# Interface swaps in a minibinder against Leptospira MepB

The target is the MepB protein from Leptospira.

Target sequence: MQKETSILNSLPGALTEVNVLFSENCNIEIKDYQIEKESLDYNAASFNLNKKQVIFRLAKITPKKTGMFVTLWKRNRNQITIPFHKDDNVDLVIVEVRKSDRIGYFVFNKEILIEKGIITSSKEGKRGFRIYPLWELPSNKQAIASQTWQSHYFFEHTKINKGDRSRLRELINIKKSDNKAKI

Starting binder: MLTREELEERLYQVFVEDYGPLPSARILIKDYVAQLSDDEVEKLSKSDDELLRAFEDKYMDIDDDDN

Computed backbone of the complex, before any changes:
């Protein structure tokens, strides 16, 4: 009799490709997923990955501007939209981007999004931001600067080399500086 | 002069021209317009570009070209 090896039989189709990214390169699987009904046009979800809490979004192509758009917000107790906050139970924000047959993923840690003012800390964050996969060719300085810092978190699905795998594993295990001994 | 409801609809249409249809954007736009003063509603009713930029500046992190 064949062993049962299906781990993904209940995983939504929207999460299949991002799960493959981590299973093939990091030997980990998505767990405890939830699909957000209000944001179905973004394939919005949350899940657990290697004990990290992940917020997942699909970026949208913008018709008149280079780059793409990501909506990233939650509701407070009064049902009002607000940015995510540094104290939220969120470790990573993963954004899927697509162009024709190309698929890419940004794997942002919370810390970079706080640094860039997207997640609230001392200054209120934002409810959306521009994103630039490497196949985009921005021409203005602000967009080029954004693409540059974002590129450190970018992985193209079919083009993962050994260095990319190492970089991806590092992002999943929390940032380098967080393992300082606290005794 | 536009009512707040008319301003919401105008902002959404200008938003869709740049970003495409996003149902959750109506939620953000409604929240944003509700917070405007009467003077801001009057001022922003006069320019689609200023209306969109004011919303983007408050709610979004965008990399607009100054040119």
């Amino acid at each position: 009799m064949q062993k049962e090896t299906s781990i993904l039989n209940s995983l939504p189709g929207a999460l299949t490709e991002v799960n493959v990214l981590f299973s093939e390169n990091c030997n980990i699987e998505i767990k405890d997923y939830q699909i957000e009904k209000e944001s179905l046009d973004y394939n919005a979800a949350s899940f657990n990955l290697n004990k990290k809490q992940v917020i997942f979004r699909l970026a949208k192509i913008t018709p008149k501007k280079t780059g793409m758009f990501v909506t990233l917000w939650k509701r407070n107790r009064n049902q009002i939209t607000i940015p995510f906050h540094k104290d939220d139970n969120v470790d990573l924000v993963i954004v899927e981007v697509r162009k024709s047959d190309r698929i890419g993923y940004f794997v942002f840690n919370k810390e970079i999004l706080i640094e860039k003012g997207i997640i609230t800390s001392s200054k209120e964050g934002k409810r959306g931001f521009r994103i630039y996969p490497l196949w985009e060719l921005p021409s203005n300085k602000q967009a080029i600067a954004s693409q540059t810092w974002q590129s450190h978190y970018f992985f193209e699905h079919t083009k993962i080399n050994k260095g990319d795998r190492s970089r991806l594993r590092e992002l999943i295990n929390i940032k380098k500086s967080d393992n300082k001994a606290k005794i | 002069m536009l009512t707040r409801e008319e301003l919401e609809e105008r902002l959404y249409q200008v938003f869709v021209e740049d970003y495409g249809p996003l149902p959750s954007a109506r939620i953000l736009i409604k929240d944003y317009v509700a917070q405007l003063s009467d003077d801001e509603v009057e001022k922003l009713s006069k320019s689609d570009d200023e209306l969109l930029r004011a919303f983007e500046d408050k709610y979004m992190d965008i990399d607009d070209d100054d040119n």

Nothing here has been assayed: every structure and every effect on binding is a model's prediction.

## Helix 1 and the C-terminal loop

The starting binder is the reference until a design beats it. Design 1 swaps D to Y at position 18, Y to R at position 19 and D to V at position 61. Its predicted binding trails that of the reference. R19 lands close to target K65 and R130, where like charges may repel. V61 adds packing against target I118 and K126 but loses the backbone hydrogen bond to R130. No single swap can be blamed.

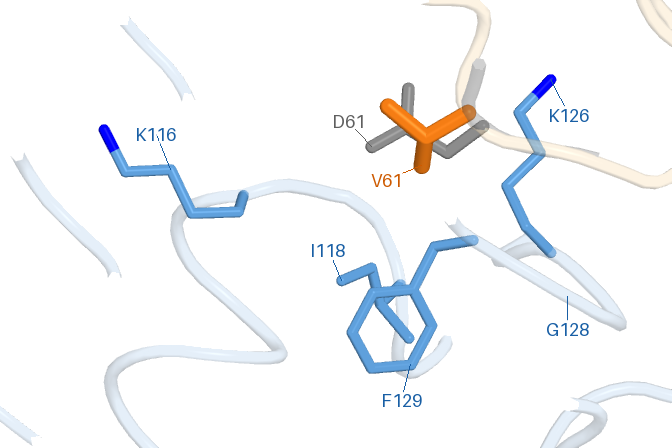
D to V at position 61, with the old side chain gray, the new one orange and target K116, I118, K126, G128 and F129 blue. Dashes in these pictures mark polar contacts in a single prediction; the text counts only contacts that most of the models share.

Design 2, D to L at position 64, should bind about as well as the reference. This loop residue gives up a salt bridge with target K65, and the leucine only grazes target N140 and Q142. The bridge may be worth little, or binder D18, which now rests against K65, may compensate.

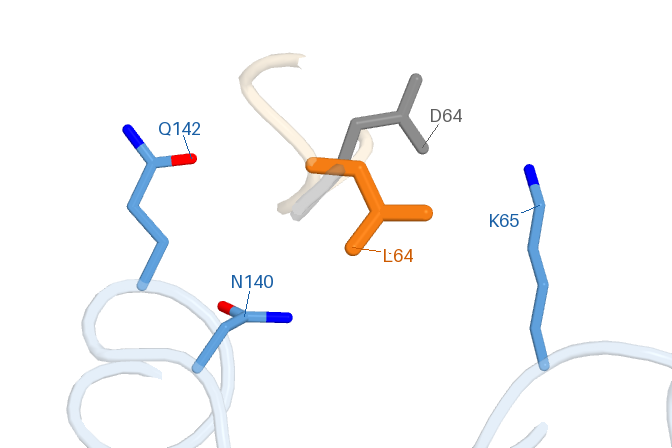
D to L at position 64, with target K65, N140 and Q142.

With D to N at position 65 introduced in design 3, modelled affinity holds about steady. D65 has no lasting contact with the target in this reference, and the asparagine merely brushes target Q142, so removing the charge probably disturbs little. The reference stays.

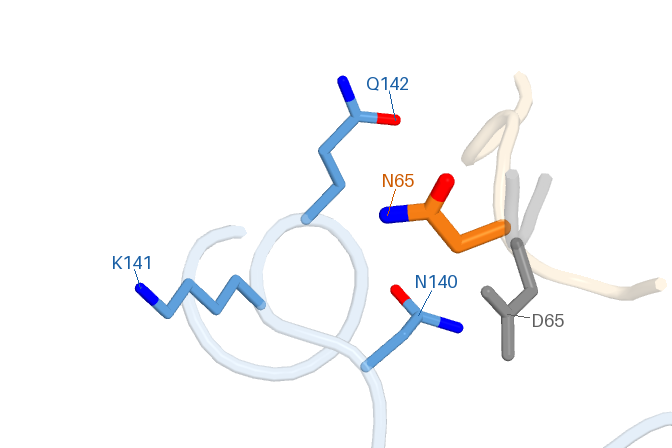
D to N at position 65, with target N140, K141 and Q142.

For design 4, D to I at position 61, predicted binding is much higher. I61 keeps the backbone hydrogen bonds to target G128 and R130 and the contact with F129, and adds packing against K126. A branched hydrocarbon probably suits that aromatic ring and the lysine's aliphatic stem better than a carboxylate does. In helix 2, binder S24 gains a hydrogen bond to target D41, and binder I27 meets target E38. This becomes the reference.

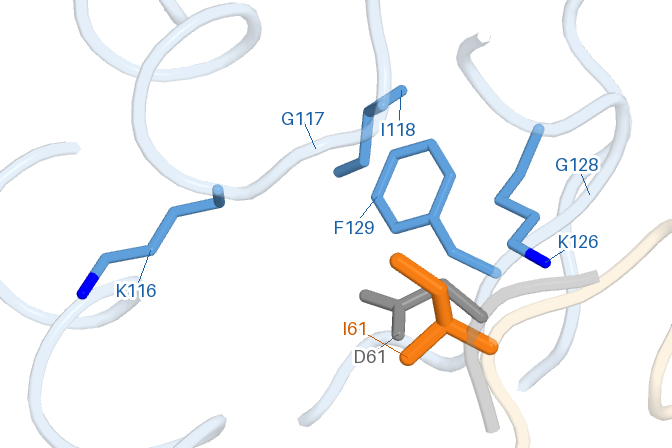
D to I at position 61, with target I118, K126, G128 and F129.

Following D to L at position 65 in design 5, computed binding is reduced. In the new reference, D65 lies against target N140 and K141 and hydrogen bonds to the backbone of K141 and Q142. A leucine side chain cannot make those bonds, which likely explains why this position matters more than it does in design 3.

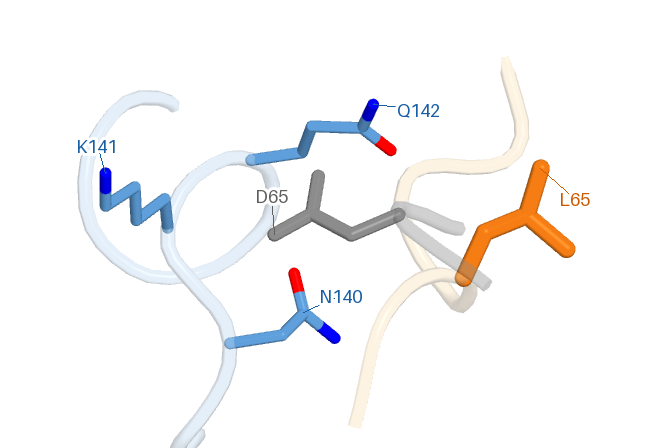
D to L at position 65, with target N140, K141 and Q142.

## The backbone pairing and neighbouring helix 2

Design 6 combines D to Y at position 31, I to T at position 61 and D to N at position 65. Its modelled binding falls short of the reference's. Y31 trades hydrogen bonds with target T81 for packing on I80, and N65 lacks the aspartate's bonds to the target backbone. T61 still touches target K126 and F129 but is more polar. Any of these could contribute.

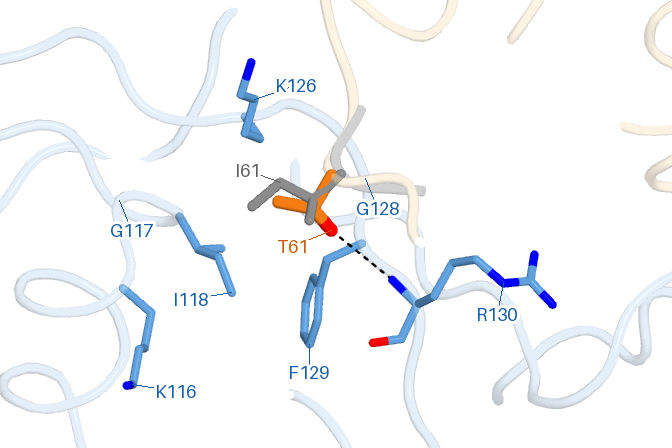
I to T at position 61, with target K126, G128, F129 and R130.

Design 7, I to S at position 61, should bind less avidly than the reference. Serine keeps the same packing partners and backbone hydrogen bonds, so the contacts alone don't explain the drop. Plausibly, a small polar side chain buries less of target K126 and F129.

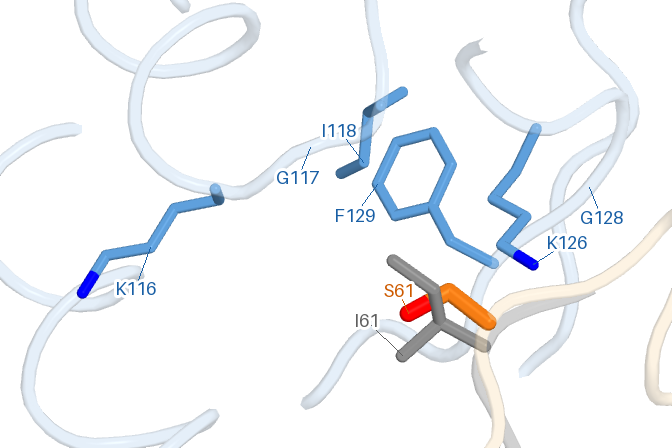
I to S at position 61, with target I118, K126, G128 and F129.

Design 8 introduces D to E at position 18, L to M at position 28 and D to Y at position 65, and predicted affinity falls. E18 gains a salt bridge with target K65, while M28 reaches target F69 and T71 but leaves T81. Y65 loses the aspartate's hydrogen bonds, and binder I61 loses its backbone bond to target R130. The losses seem to outweigh the gains, though the swaps can't be separated.

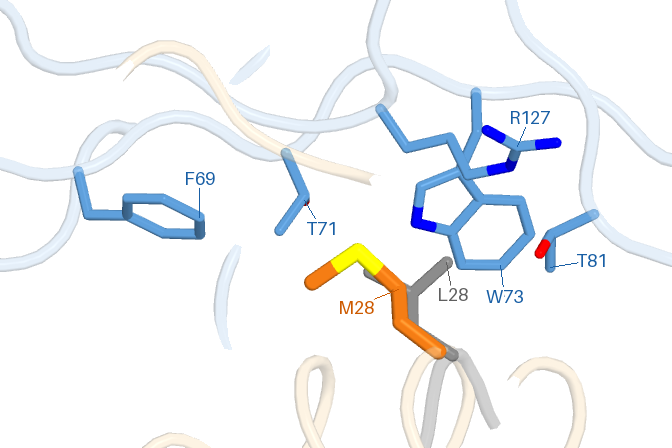
L to M at position 28, with target F69, T71, W73, T81 and R127.

For design 9, I to L at position 61, expected binding is lower. Leucine reaches target I118 as well as K126 and F129, but the backbone bond to R130 disappears. Since the two side chains are hydrophobic isomers, shape probably matters: isoleucine branches next to the backbone, which favors the extended conformation used in strand pairing.

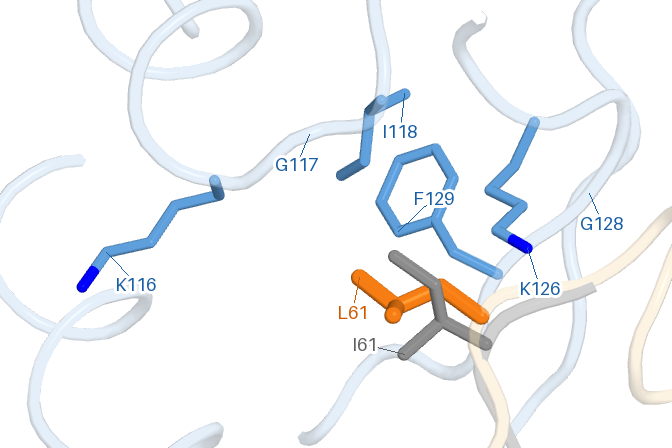
I to L at position 61, with target I118, K126, G128 and F129.

Following Y to S at position 59 in design 10, predicted binding is weakened. This helix 4 residue still pairs with the backbone of target R127 and G128, but no ring now lies against R127. That packing is the likely cost, along with the helix 2 contacts lost at target D41 and E38.

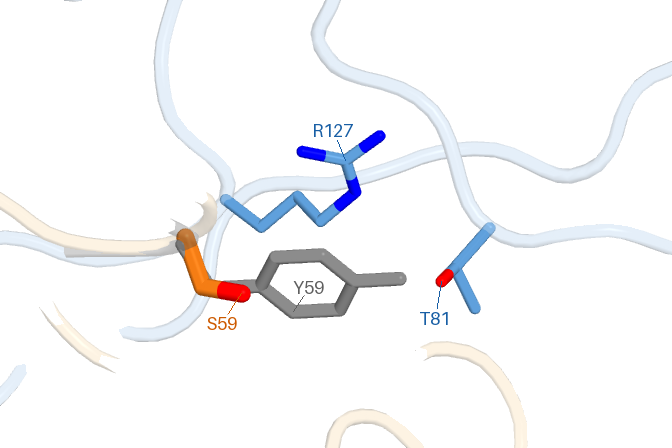
Y to S at position 59, with target T81 and R127.

## The entry to helix 2 and the binder's tail

Design 11 swaps L to S at position 22, and its computed binding surpasses that of the reference. L22, in the loop before helix 2, sits against target F69, whereas serine makes no lasting contact. The benefit may be indirect: binder F15 now meets F69, and binder S24 exchanges its bond to target D41 for one to W73, plus packing on T71. This design, carrying S22 and I61, becomes the reference.

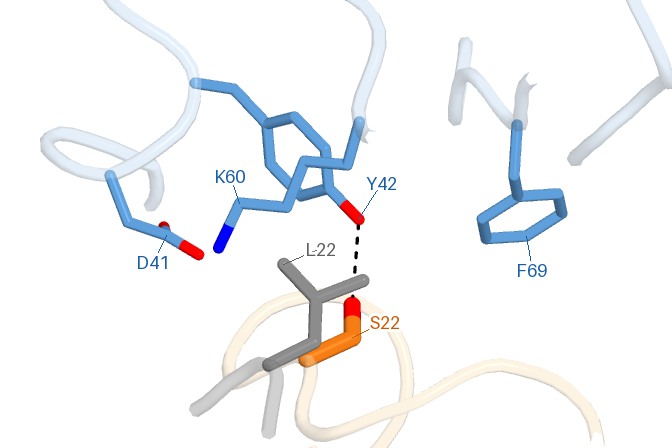
L to S at position 22, with target D41, Y42, K60 and F69.

Design 12, with P to D at position 21, P to H at position 23 and D to L at position 63, is expected to bind less tightly than the reference. The backbones of D21 and H23 gain hydrogen bonds to target K60 and D41, respectively. L63, however, loses the aspartate's bonds to target Y132, S146 and N140, retaining only packing on Q142. That loss is a plausible cause, although removing prolines may also loosen the binder.

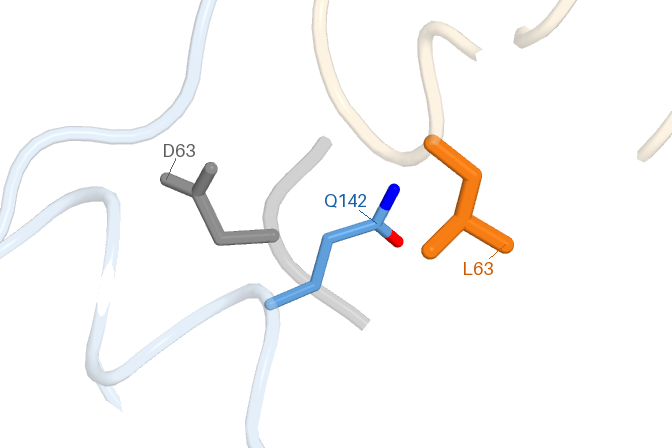
D to L at position 63 beside target Q142, with the old binder overlaid on the new pose.

With M to F at position 60 introduced in design 13, predicted affinity is about unchanged. The ring keeps methionine's contacts with target F69 and G128 and adds R127, but binder F15 comes away from F69. Gain and loss may cancel, and the reference stays.

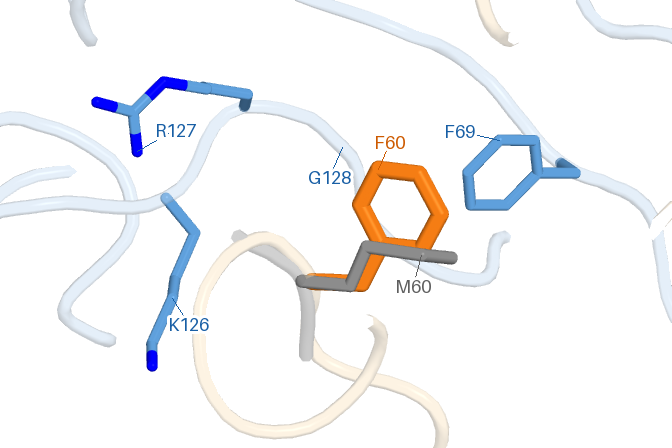
M to F at position 60, with target F69, K126, R127 and G128.

For design 14, with D to Y at position 31, M to W at position 60 and D to W at position 63, modelled binding is far lower. Y31 hydrogen bonds to target R75 and Q79 but gives up a salt bridge with R75 and the bonds to T81. W60 adds contact with target T71. W63 only skims target Q142, losing the aspartate's whole network. Disrupting both polar sites together may explain the size of the drop.

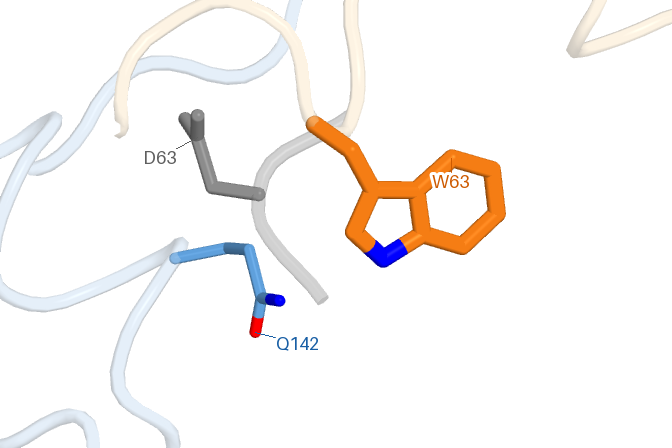
D to W at position 63 beside target Q142, with the old binder overlaid on the new pose.

Following S to Y at position 22, S to P at position 24 and I to V at position 61 in design 15, predicted binding is reduced. Y22 spreads over target Y42, K60, F69 and T71, and V61 keeps isoleucine's partners. P24 lacks the hydroxyl that bonds to target T71 and W73. That loss, renewed bulk at position 22 or the smaller valine could each be responsible.

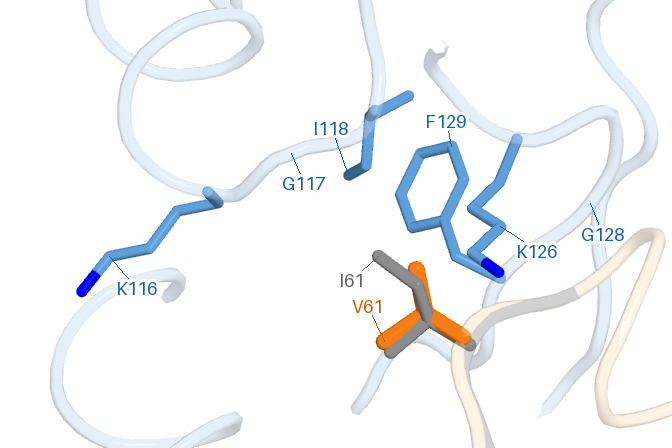
I to V at position 61, with target I118, K126, G128 and F129.

Design 16 swaps only D to L at position 63, and its computed binding lags behind that of the reference. The hydrogen bonds to target Y132, S146 and N140 vanish, as does packing on R130, Y132 and A143. With the swap isolated, there is firmer reason to think that the hydroxyls of Y132 and S146 want a small polar partner.

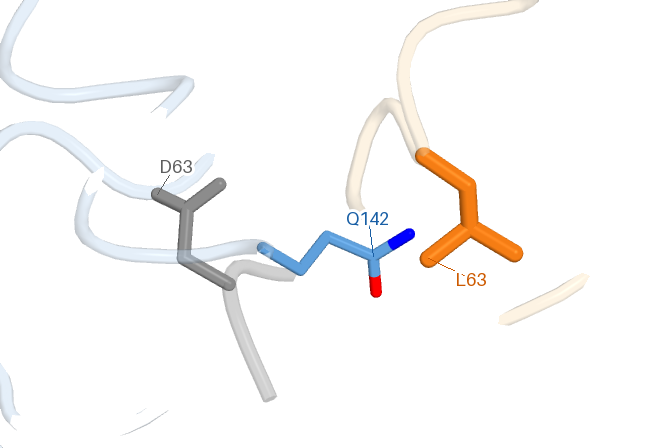
D to L at position 63 beside target Q142, with the old binder overlaid on the new pose.

Design 17, D to L at position 65, should bind much as the reference does. Here D65 only rests against target N140, without the hydrogen bonds at stake in design 5, and leucine grazes target Q142. The cost of the same swap apparently depends on what the old residue is doing in each reference. D65 stays.

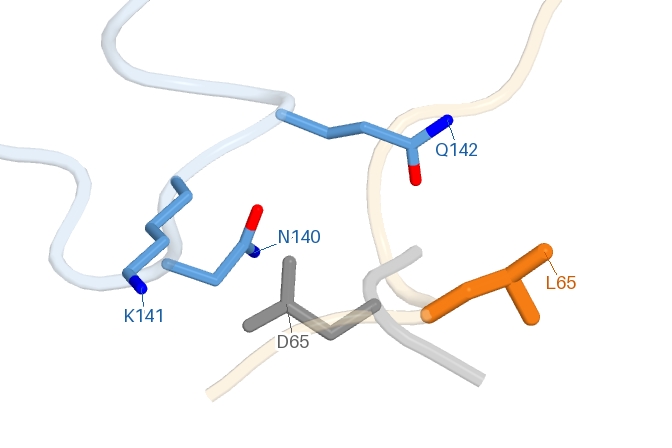
D to L at position 65, with target N140, K141 and Q142.

## The surface around target F69 and R127

Design 18 introduces F to L at position 15, Y to F at position 59 and M to F at position 60, and predicted affinity rises. L15 no longer reaches target F69. F59 keeps tyrosine's contacts, suggesting that the hydroxyl is dispensable, and F60 covers target F69, R127 and G128. Binder P21 and S22 gain hydrogen bonds to target K60 and D41, respectively. F60 alone is neutral in design 13, so the gain presumably involves the other swaps or the combination. All three are kept.

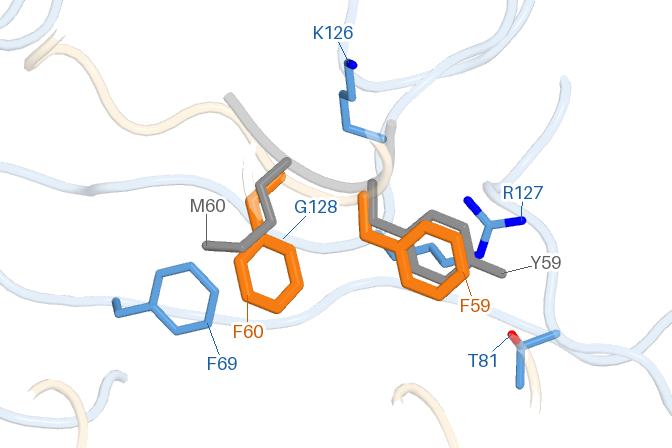
Y to F at position 59 and M to F at position 60, with target F69, T81, K126, R127 and G128.

## The whole interface

Design 18 is the best overall, with a confidently modelled interface and predicted binding far above that of the start. It differs from the start by carrying L15, S22, F59, F60 and I61.

Final binder: MLTREELEERLYQVLVEDYGPSPSARILIKDYVAQLSDDEVEKLSKSDDELLRAFEDKFFIIDDDDN

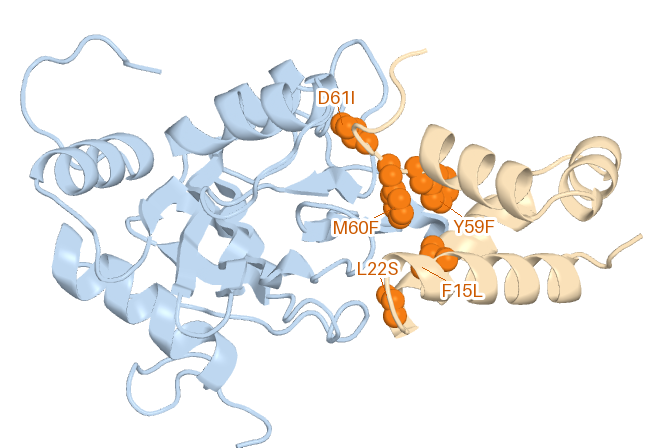
The final complex, with the target pale blue, the binder pale orange and side chains that differ from the start as orange spheres.

The predictions favor a binder whose residues 59 to 61 pair with the backbone of target R127, G128 and R130. Isoleucine at position 61, against target K126 and F129, is the clearest preference, beating aspartate, serine and leucine in single swaps. Position 59 appears to need an aromatic ring against target R127, while position 60 accepts methionine or phenylalanine over target F69. In helix 2, hydrophobic I27 and L28 cover target W73.

Around that core, the predictions favor small polar residues: D63 for target Y132 and S146, serine rather than leucine at position 22 and, less certainly because they change only in combinations, S24 near target D41 and D31 for target T81. Position 64 tolerates leucine in the starting binder, and position 65 tolerates change where its aspartate is not hydrogen bonded. They argue against replacing the hydrogen-bonding aspartates with bulky hydrophobic side chains, shrinking positions 59 or 61 to serine and, tentatively, placing positive charge beside target K65 and R130.